# A nanobody against the sheet of a fungal RRM domain

The surface this nanobody covers is a face of β-strands, bordered by loops and the two ends of the chain, that mixes aromatic, aliphatic and charged side chains. It belongs to an RRM domain-containing protein from Agaricomycotina. The structures and binding effects described here are a prediction model's estimates, and none has been measured.

Target sequence: MSFTQPNATLYVHNLNDKVKKEELRTQLYALFTTYGRVVDIVAMKGPRMRGQAFLVFADLAGATAALRACEGIVFYDKPMVRRRLMEFR

Starting nanobody: EVQLQASGGGFVQPGGSLRLSCAASGAIFGVISVGWFRQAPGKEREFVSAINWISSRIHYYADSVKGRFTISRDNSKNTVYLQMNSLRAEDTATYYCAWRTVTEGYREVEYWGQGTQVTVSS

Predicted starting complex, target first:
């Protein structure tokens, strides 16, 4: 049983974990802001969450545009993998 | 591996209040959303309230509980609460909490608690 709706957040992984977090945030913002307003970029702490980030858009349209446009794009020598999250609603 | 403990249910008179708690234990990597759901006998499970965990901490409420129920979280304890005020007989149900998470292997996983009974009766 599922009570979920699409979320305006993209989950991104396979990021280059040799890149400093601050630089990663800056460059992810620059790349994704062309598809919609980016409200926040959240990198989780811990060894199992390296190379991962959440891209929070202001609305679903921006998140959807970014999802469609950036699939498989090479970012710091690694193909970025991303998907839109579902949340309870 | 992740286990949810829902508690705080009980018997209360109409107009009363209860606070439900849902504590998560085990290896939690990334929390997406936490929700409360309820099911009365002979009815389908229905959405009550949810909190977005990743950003802005957006809160959602079913129309039937808006203004009476408040969802909140304690980051230090991996715990979510549901404050239920102005309770009515129609709020009588088993209340379930659920957590949506990101886990190793980049998958979304749903965990559900066992439920706690809320009975509102004069």
């Amino acid at each position: 049983m599922s009570f979920t709706q699409p979320n305006a957040t993209l989950y991104v992984h396979n990021l280059n974990d040799k890149v400093k977090k601050e630089e990663l945030r800056t460059q992810l913002y620059a790349l994704f802001t062309t598809y919609g307003r980016v409200v926040d970029i959240v990198a989780m702490k811990g060894p199992r969450m390296r190379g991962q980030a959440f891209l929070v858009f202001a609305d679903l349209a921006g998140a959807t545009a970014a999802l469609r446009a950036c699939e498989g794009i090479v970012f710091y020598d690694k193909p970025m993998v991303r998907r839109r999250l579902m949340e309870f609603r | 591996e992740v286990q949810l403990q829902a508690s705080g249910g009980g018997f209360v008179q109409p107009g009363g209040s209860l606070r439900l708690s849902c504590a998560a234990s085990g290896a939690i990597f990334g929390v997406i959303s936490v929700g409360w759901f309820r099911q009365a006998p002979g009815k389908e499970r229905e959405f009550v309230s949810a909190i977005n965990w990743i950003s802005s901490r957006i809160h959602y409420y079913a129309d039937s509980v808006k203004g009476r129920f408040t969802i909140s979280r304690d980051n230090s304890k991996n715990t979510v609460y549901l404050q239920m005020n102005s309770l009515r007989a129609e709020d009588t149900a088993t209340y379930y909490c659920a957590w949506r998470t990101v886990t190793e292997g980049y998958r979304e996983v749903e965990y559900w608690g066992q439920g706690t009974q809320v009975t509102v009766s004069s």

Residues are numbered sequentially along each chain, not by an antibody scheme. Each candidate is built on the working design, the best so far, and compared with it.

## CDR loops along the target's C-terminal strand

Problem: Binder R100, in CDR3, lies against target T4, M86, E87 and F88 and hydrogen-bonds to the M86 backbone. Which is predicted to bind more tightly, the R100→E candidate or the working design?

Solution: The working design, by a wide margin. The candidate finds no reliable placement on the target. Glutamate is shorter, cannot donate the hydrogen bond and brings negative charge near target E87, any of which could explain the loss.

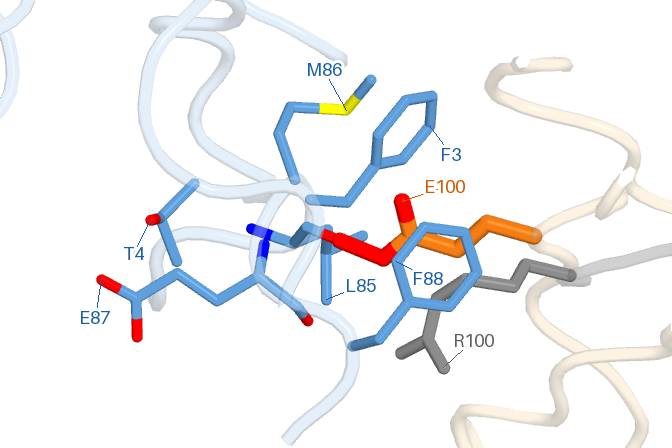
R100→E beside target T4, M86, E87 and F88, with the old side chain gray, the new one orange and the target's residues blue. Each close-up shows one of several predicted models, with close polar atoms joined by dashes; the text follows the consensus of the predictions, so the two can differ.

Problem: Binder I32, in CDR1, rests on target L85. Binder E108, in CDR3, touches target R83 and L85, forming a salt bridge with R83 and a hydrogen bond to the M86 backbone. Is I32→N + E108→S good or bad for predicted binding?

Solution: Bad, and the modelled complex becomes uncertain. Asparagine offers L85 a polar partner, while serine is uncharged and probably too short for glutamate's bonds. Either change could be responsible.

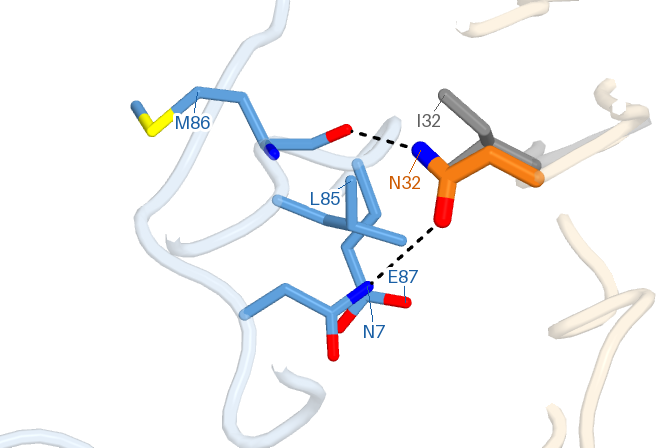
I32→N with target N7, L85, M86 and E87.

Problem: Binder V34, in CDR1, only grazes target F88. Is predicted binding worse or better with V34→T?

Solution: Neither, so the working design stands. Threonine makes the same faint contact. It has nearly valine's shape, and its hydroxyl seems to matter little here.

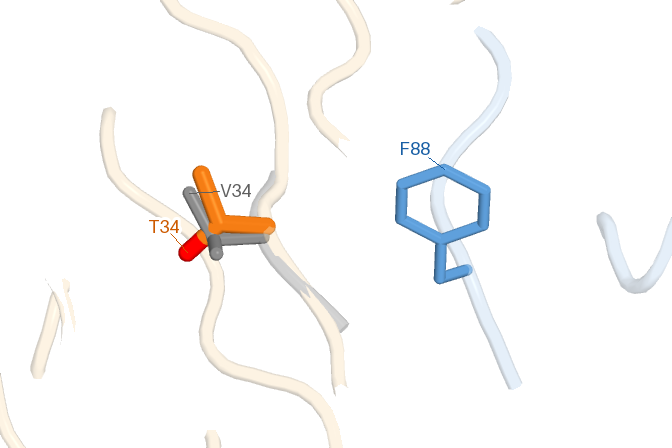
V34→T next to target F88.

Problem: Binder I54, in CDR2, sits against target T9 and F54, while binder E108 bonds to target R83 and M86. Which way does predicted binding move with I54→M + E108→Y?

Solution: Sharply downward, with no dependable binding geometry. Tyrosine puts a bulky neutral ring in place of a charged bonding group, and methionine is more flexible than isoleucine. Both candidates that replace E108 lose ground, which suggests it is useful, but each carries a second change.

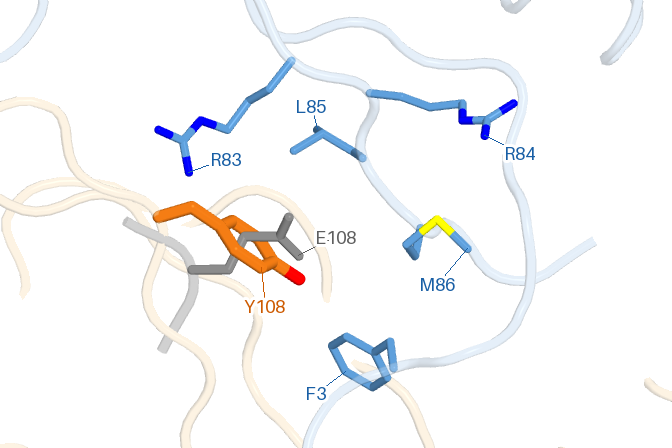
E108→Y with target R83, R84, L85 and M86.

## The sheet face and the surroundings of target F88

Problem: Binder G30, in CDR1, just brushes target M44. Which is expected to bind more tightly, the G30→Y candidate or the working design?

Solution: They look equivalent, and the change is not kept. Tyrosine reaches target M44 and F54, but binder Y106 loses contact with target Q52. The added nonpolar contact may be offset by small adjustments around the large ring.

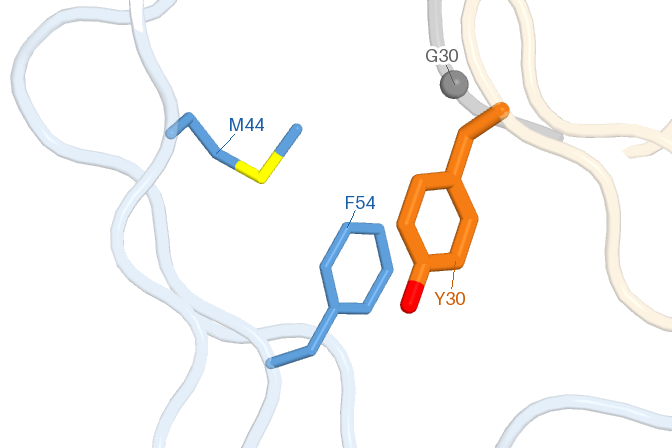
G30→Y with target M44 and F54.

Problem: Binder A98, at the base of CDR3, lies against the ring of target F88. Is A98→V good or bad for modelled binding?

Solution: Bad. The model cannot settle how the candidate sits. Valine is also nonpolar, so the likely trouble is size, with its extra methyl groups taking space that F88 needs.

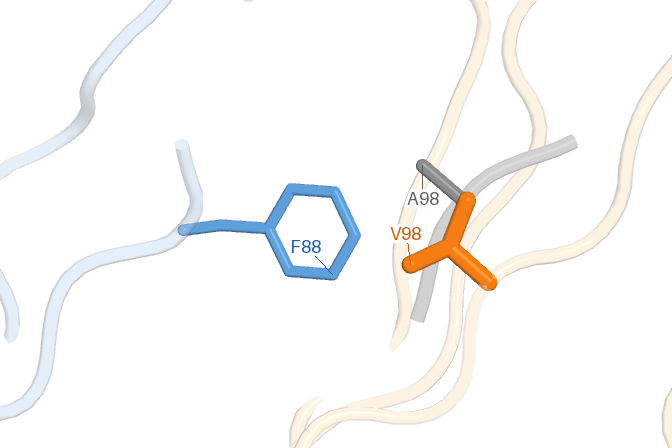
A98→V beside target F88.

Problem: Binder I54 contacts target T9 and F54, and binder R100 spans target T4 and M86 through F88. Is predicted binding worse or better with I54→V + R100→I?

Solution: Much worse, and no convincing complex emerges. Valine shortens the side chain facing F54, and isoleucine lacks arginine's reach, charge and hydrogen bonding. R100 is the stronger suspect because replacing it alone is already costly, although I54→V may contribute.

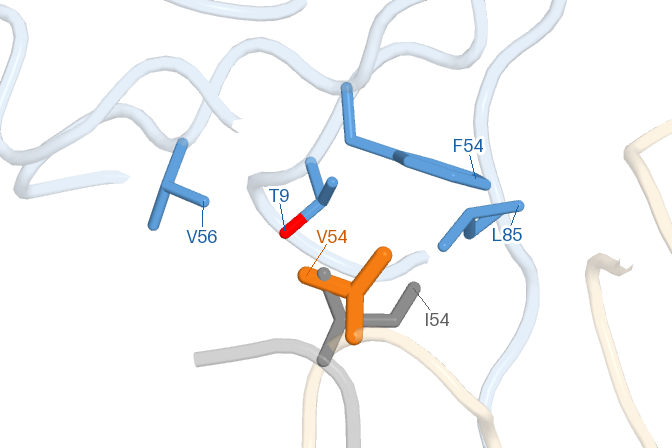
I54→V with target T9, F54, V56 and L85.

Problem: Binder S33, in CDR1, touches target E87 and hydrogen-bonds to the backbone of target F88. In which direction does S33→L shift expected binding?

Solution: Steeply downward, leaving the binder's position unresolved. Leucine has no hydroxyl for that bond and probably crowds a spot that suits a small polar group.

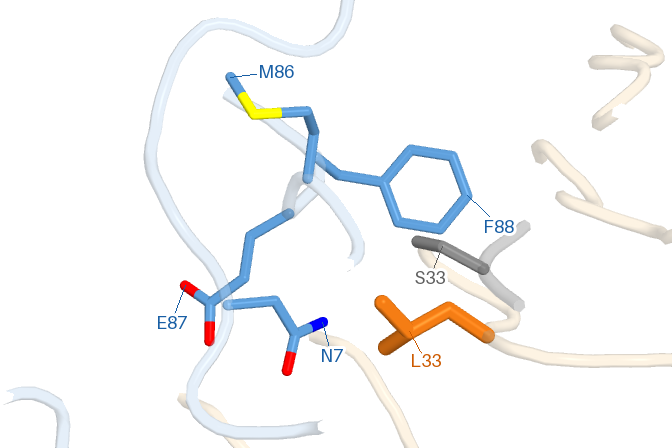
S33→L with target N7, M86, E87 and F88.

Problem: Binder G35, at the end of CDR1, is in marginal contact with target F88. Which is predicted to hold the target more tightly, the G35→Y candidate or the working design?

Solution: The working design, by far. The candidate has no trustworthy fit. Glycine makes little contact itself, but its lack of a side chain probably leaves room for F88, and tyrosine would fill that room.

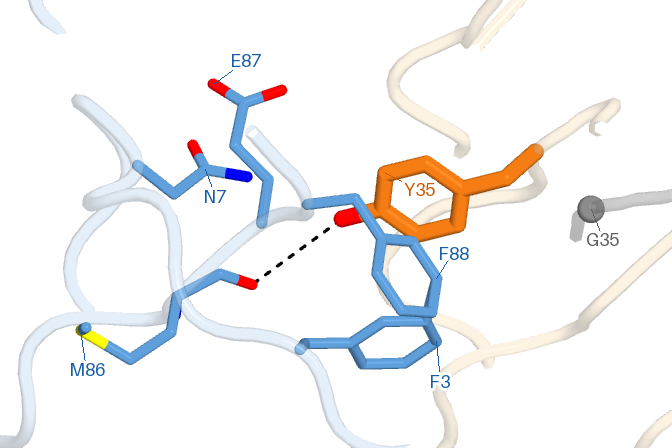
G35→Y with target F3, M86, E87 and F88.

Problem: Binder G35 borders target F88, and binder N52, in CDR2, hydrogen-bonds to target E87. Is G35→L + N52→H good or bad for predicted binding?

Solution: Very bad, with no well-defined complex. Leucine plausibly obstructs F88 as tyrosine would, and histidine may not reproduce asparagine's bonding geometry. Their separate costs are unknown.

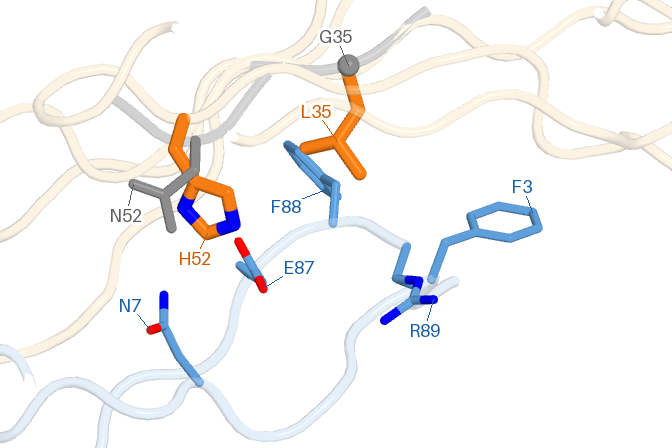
G35→L + N52→H laid onto the working design's pose, with target F3, E87, F88 and R89.

Problem: Binder I32 covers target L85, while binder V34 skims target F88. Is computed binding worse or better with I32→D + V34→A?

Solution: Worse, and the candidate's placement is unclear. Aspartate sets a charge against a nonpolar leucine, and alanine may loosen the binder's own packing. Both candidates with a polar residue at 32 decline, although neither tests that change alone.

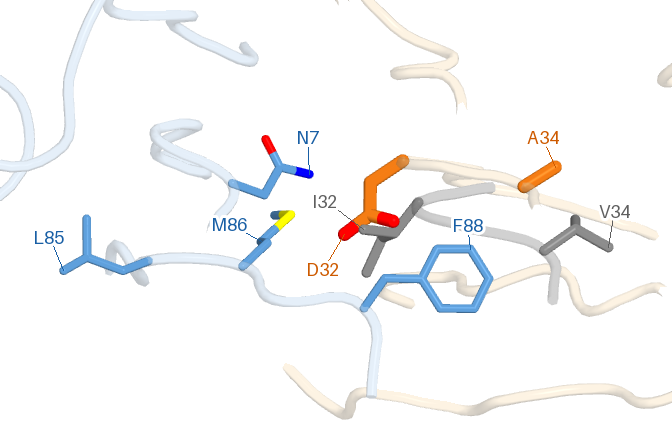
I32→D + V34→A with target N7, L85, M86 and F88.

Problem: Binder W99, in CDR3, makes only glancing contact with target F88. Which way does predicted binding move with W99→H?

Solution: In neither direction, so the working design keeps its tryptophan. Histidine stays at the fringe of F88. Elsewhere, binder F29 gains contact with target M49 and binder R45 loses contact with target F3. The interface apparently does not need tryptophan's large ring here.

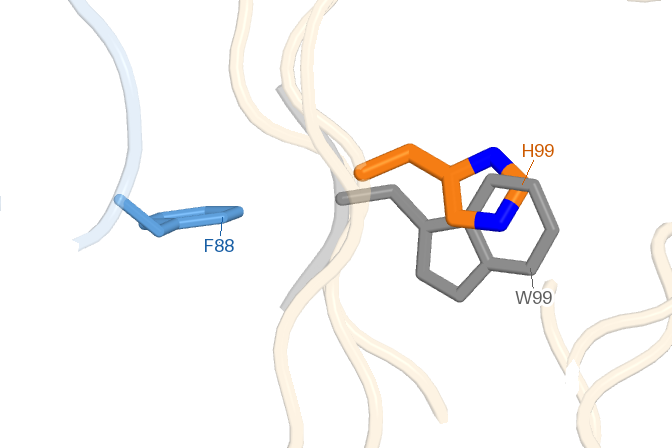
W99→H near target F88.

## CDR1 and the target loop around R48

Problem: Binder F29, in CDR1, leans on target R48. Which is predicted to bind more tightly, the F29→W candidate or the working design?

Solution: The F29→W candidate, which becomes the working design. Tryptophan still lies on R48, and binder V102 now reaches target M49. Binder R100 loses its contact with target E87, and binder E104 loses its salt bridge with R48. A broader, electron-rich ring is a good partner for arginine, which may outweigh those losses.

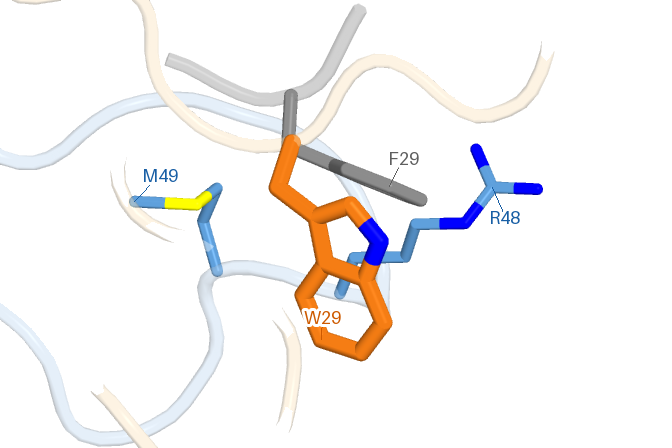
F29→W with target R48 and M49.

Problem: With W29 in place, binder G30 lightly touches target M44 and M49, and binder W99 lies at the edge of target F88. Is G30→A + W99→F good or bad for predicted binding?

Solution: Very good, and both changes join the working design. Alanine nestles against target M44, M49 and F54, while phenylalanine remains peripheral to F88. Binder W29 extends to target M49 and Q52, binder R100 regains target E87, and binder V102 leaves M49.

A methyl group may fill this nonpolar hollow and steady the loop without the adjustments a tyrosine seems to require. The new contacts point toward A30, but F99 could help by reshaping CDR3, and neither change is tested alone.

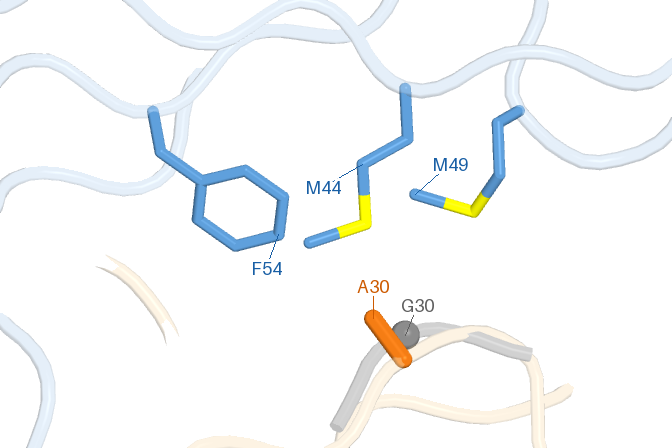
G30→A with target M44, M49 and F54.

## Side chains facing target L85 through F88

Problem: In the working design, which now carries W29, A30 and F99, binder I32 still rests on target L85. Is expected binding worse or better with I32→F?

Solution: Far worse. Phenylalanine touches both L85 and target E87, binder N52 gains a hydrogen bond to target T9, and binder I54 reaches target V56. However, binder W29 parts from target Q52 and binder R100 from E87. The ring seems to shift neighboring loops, so being nonpolar is apparently not enough at 32, where shape also matters.

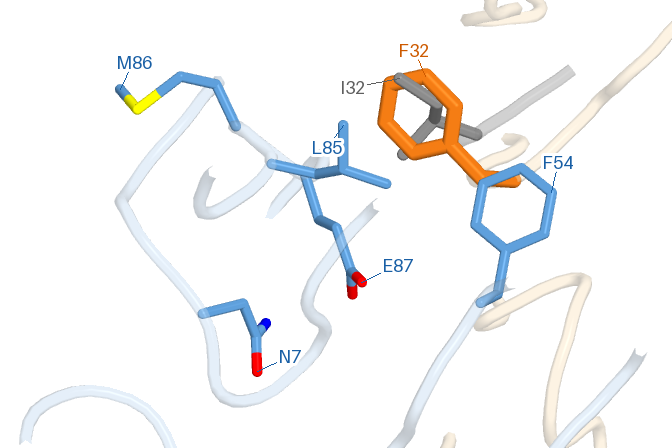
I32→F with target F54, L85, M86 and E87.

Problem: Binder A98 presents its methyl group to target F88. In which direction does A98→M move predicted binding?

Solution: Strongly downward. Methionine still touches F88, but binder S33 loses both its contact with target E87 and its hydrogen bond to the F88 backbone. Binder N52 also loses its bond to E87. The longer side chain probably pushes this target segment away from its polar partners, consistent with the crowding suspected for valine.

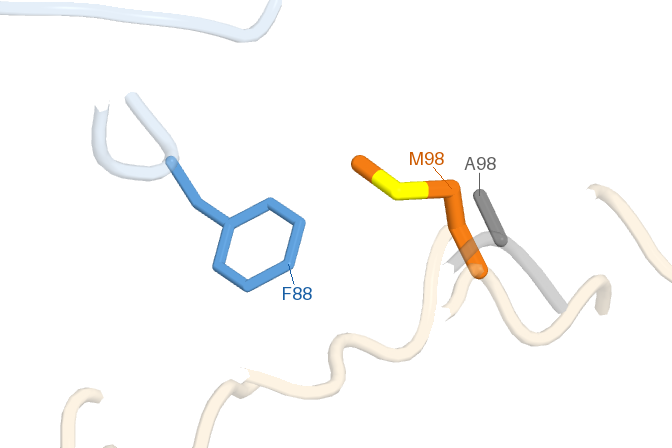
A98→M beside target F88.

Problem: Binder S33 touches target E87 and bonds to the F88 backbone, while binder A50, in CDR2, lies against F88. Which is predicted to bind more tightly, the S33→R + A50→H candidate or the working design?

Solution: The working design, so neither change is kept. Arginine forms a salt bridge with E87, hydrogen-bonds to the target M86 backbone and touches F88, but histidine hardly meets F88. Serine's backbone bond is gone, as is the bond from binder N52 to E87. In the framework, binder F47 trades target R89 for M1, and binder R45 loses target F3. The new salt bridge apparently cannot pay for rearranging a close-fitting site, though the blame cannot be divided between the changes.

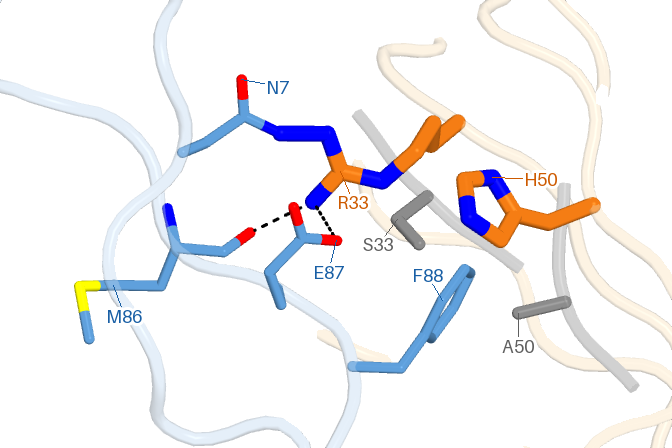
S33→R + A50→H with target N7, M86, E87 and F88.

## What the target wants from a binder

The best design overall is the starting nanobody with F29→W + G30→A + W99→F. It is predicted to bind far better than the start, with moderate confidence in the modelled interface.

Final nanobody: EVQLQASGGGFVQPGGSLRLSCAASGAIWAVISVGWFRQAPGKEREFVSAINWISSRIHYYADSVKGRFTISRDNSKNTVYLQMNSLRAEDTATYYCAFRTVTEGYREVEYWGQGTQVTVSS

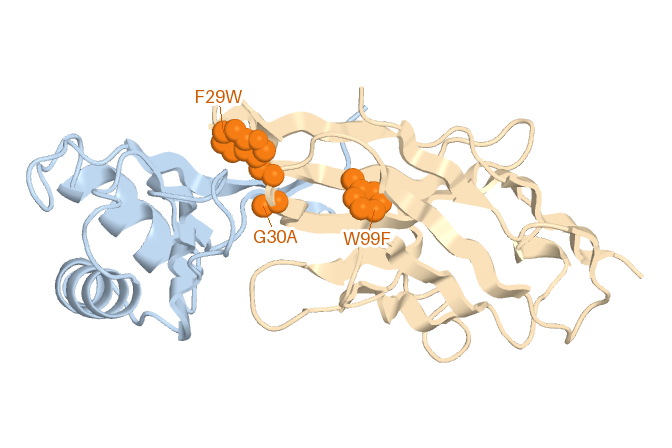
The whole final complex, with the target pale blue, the binder pale orange and the side chains that differ from the start as orange spheres.

The predictions favor a snug pocket for target F88, lined by binder F37, A50, A98, R100 and E110, with glycine at 35 and alanine at 98 leaving room for the ring. Around it they favor polar groups that hold the target's C-terminal segment: binder S33 bonds to the F88 backbone, N52 and Y60 to E87, and R100 and E108 to the M86 backbone. Support is most direct for S33 and R100, which are each changed alone.

Across the sheet, the favored design keeps branched aliphatic side chains, with binder I32 on target L85 and I54 on target V42 and F54. Binder Y106 covers target Y11, H13 and Q52, and framework F37, R45 and W112 surround target F3, although these binder positions are untested.

The predicted gains involve the target's M44 to Q52 loop, with a broad aromatic at binder 29 against R48 and a small nonpolar residue at 30, the latter accompanied by F99. Binder positions 34 and 99 tolerate some variation.

The predictions argue against added bulk at binder 33, 35 or 98, an acid at 100 and phenylalanine at 32, and less directly against polar residues at 32. On this target they favor filling space at the edge while preserving the close fit and hydrogen bonds around F88.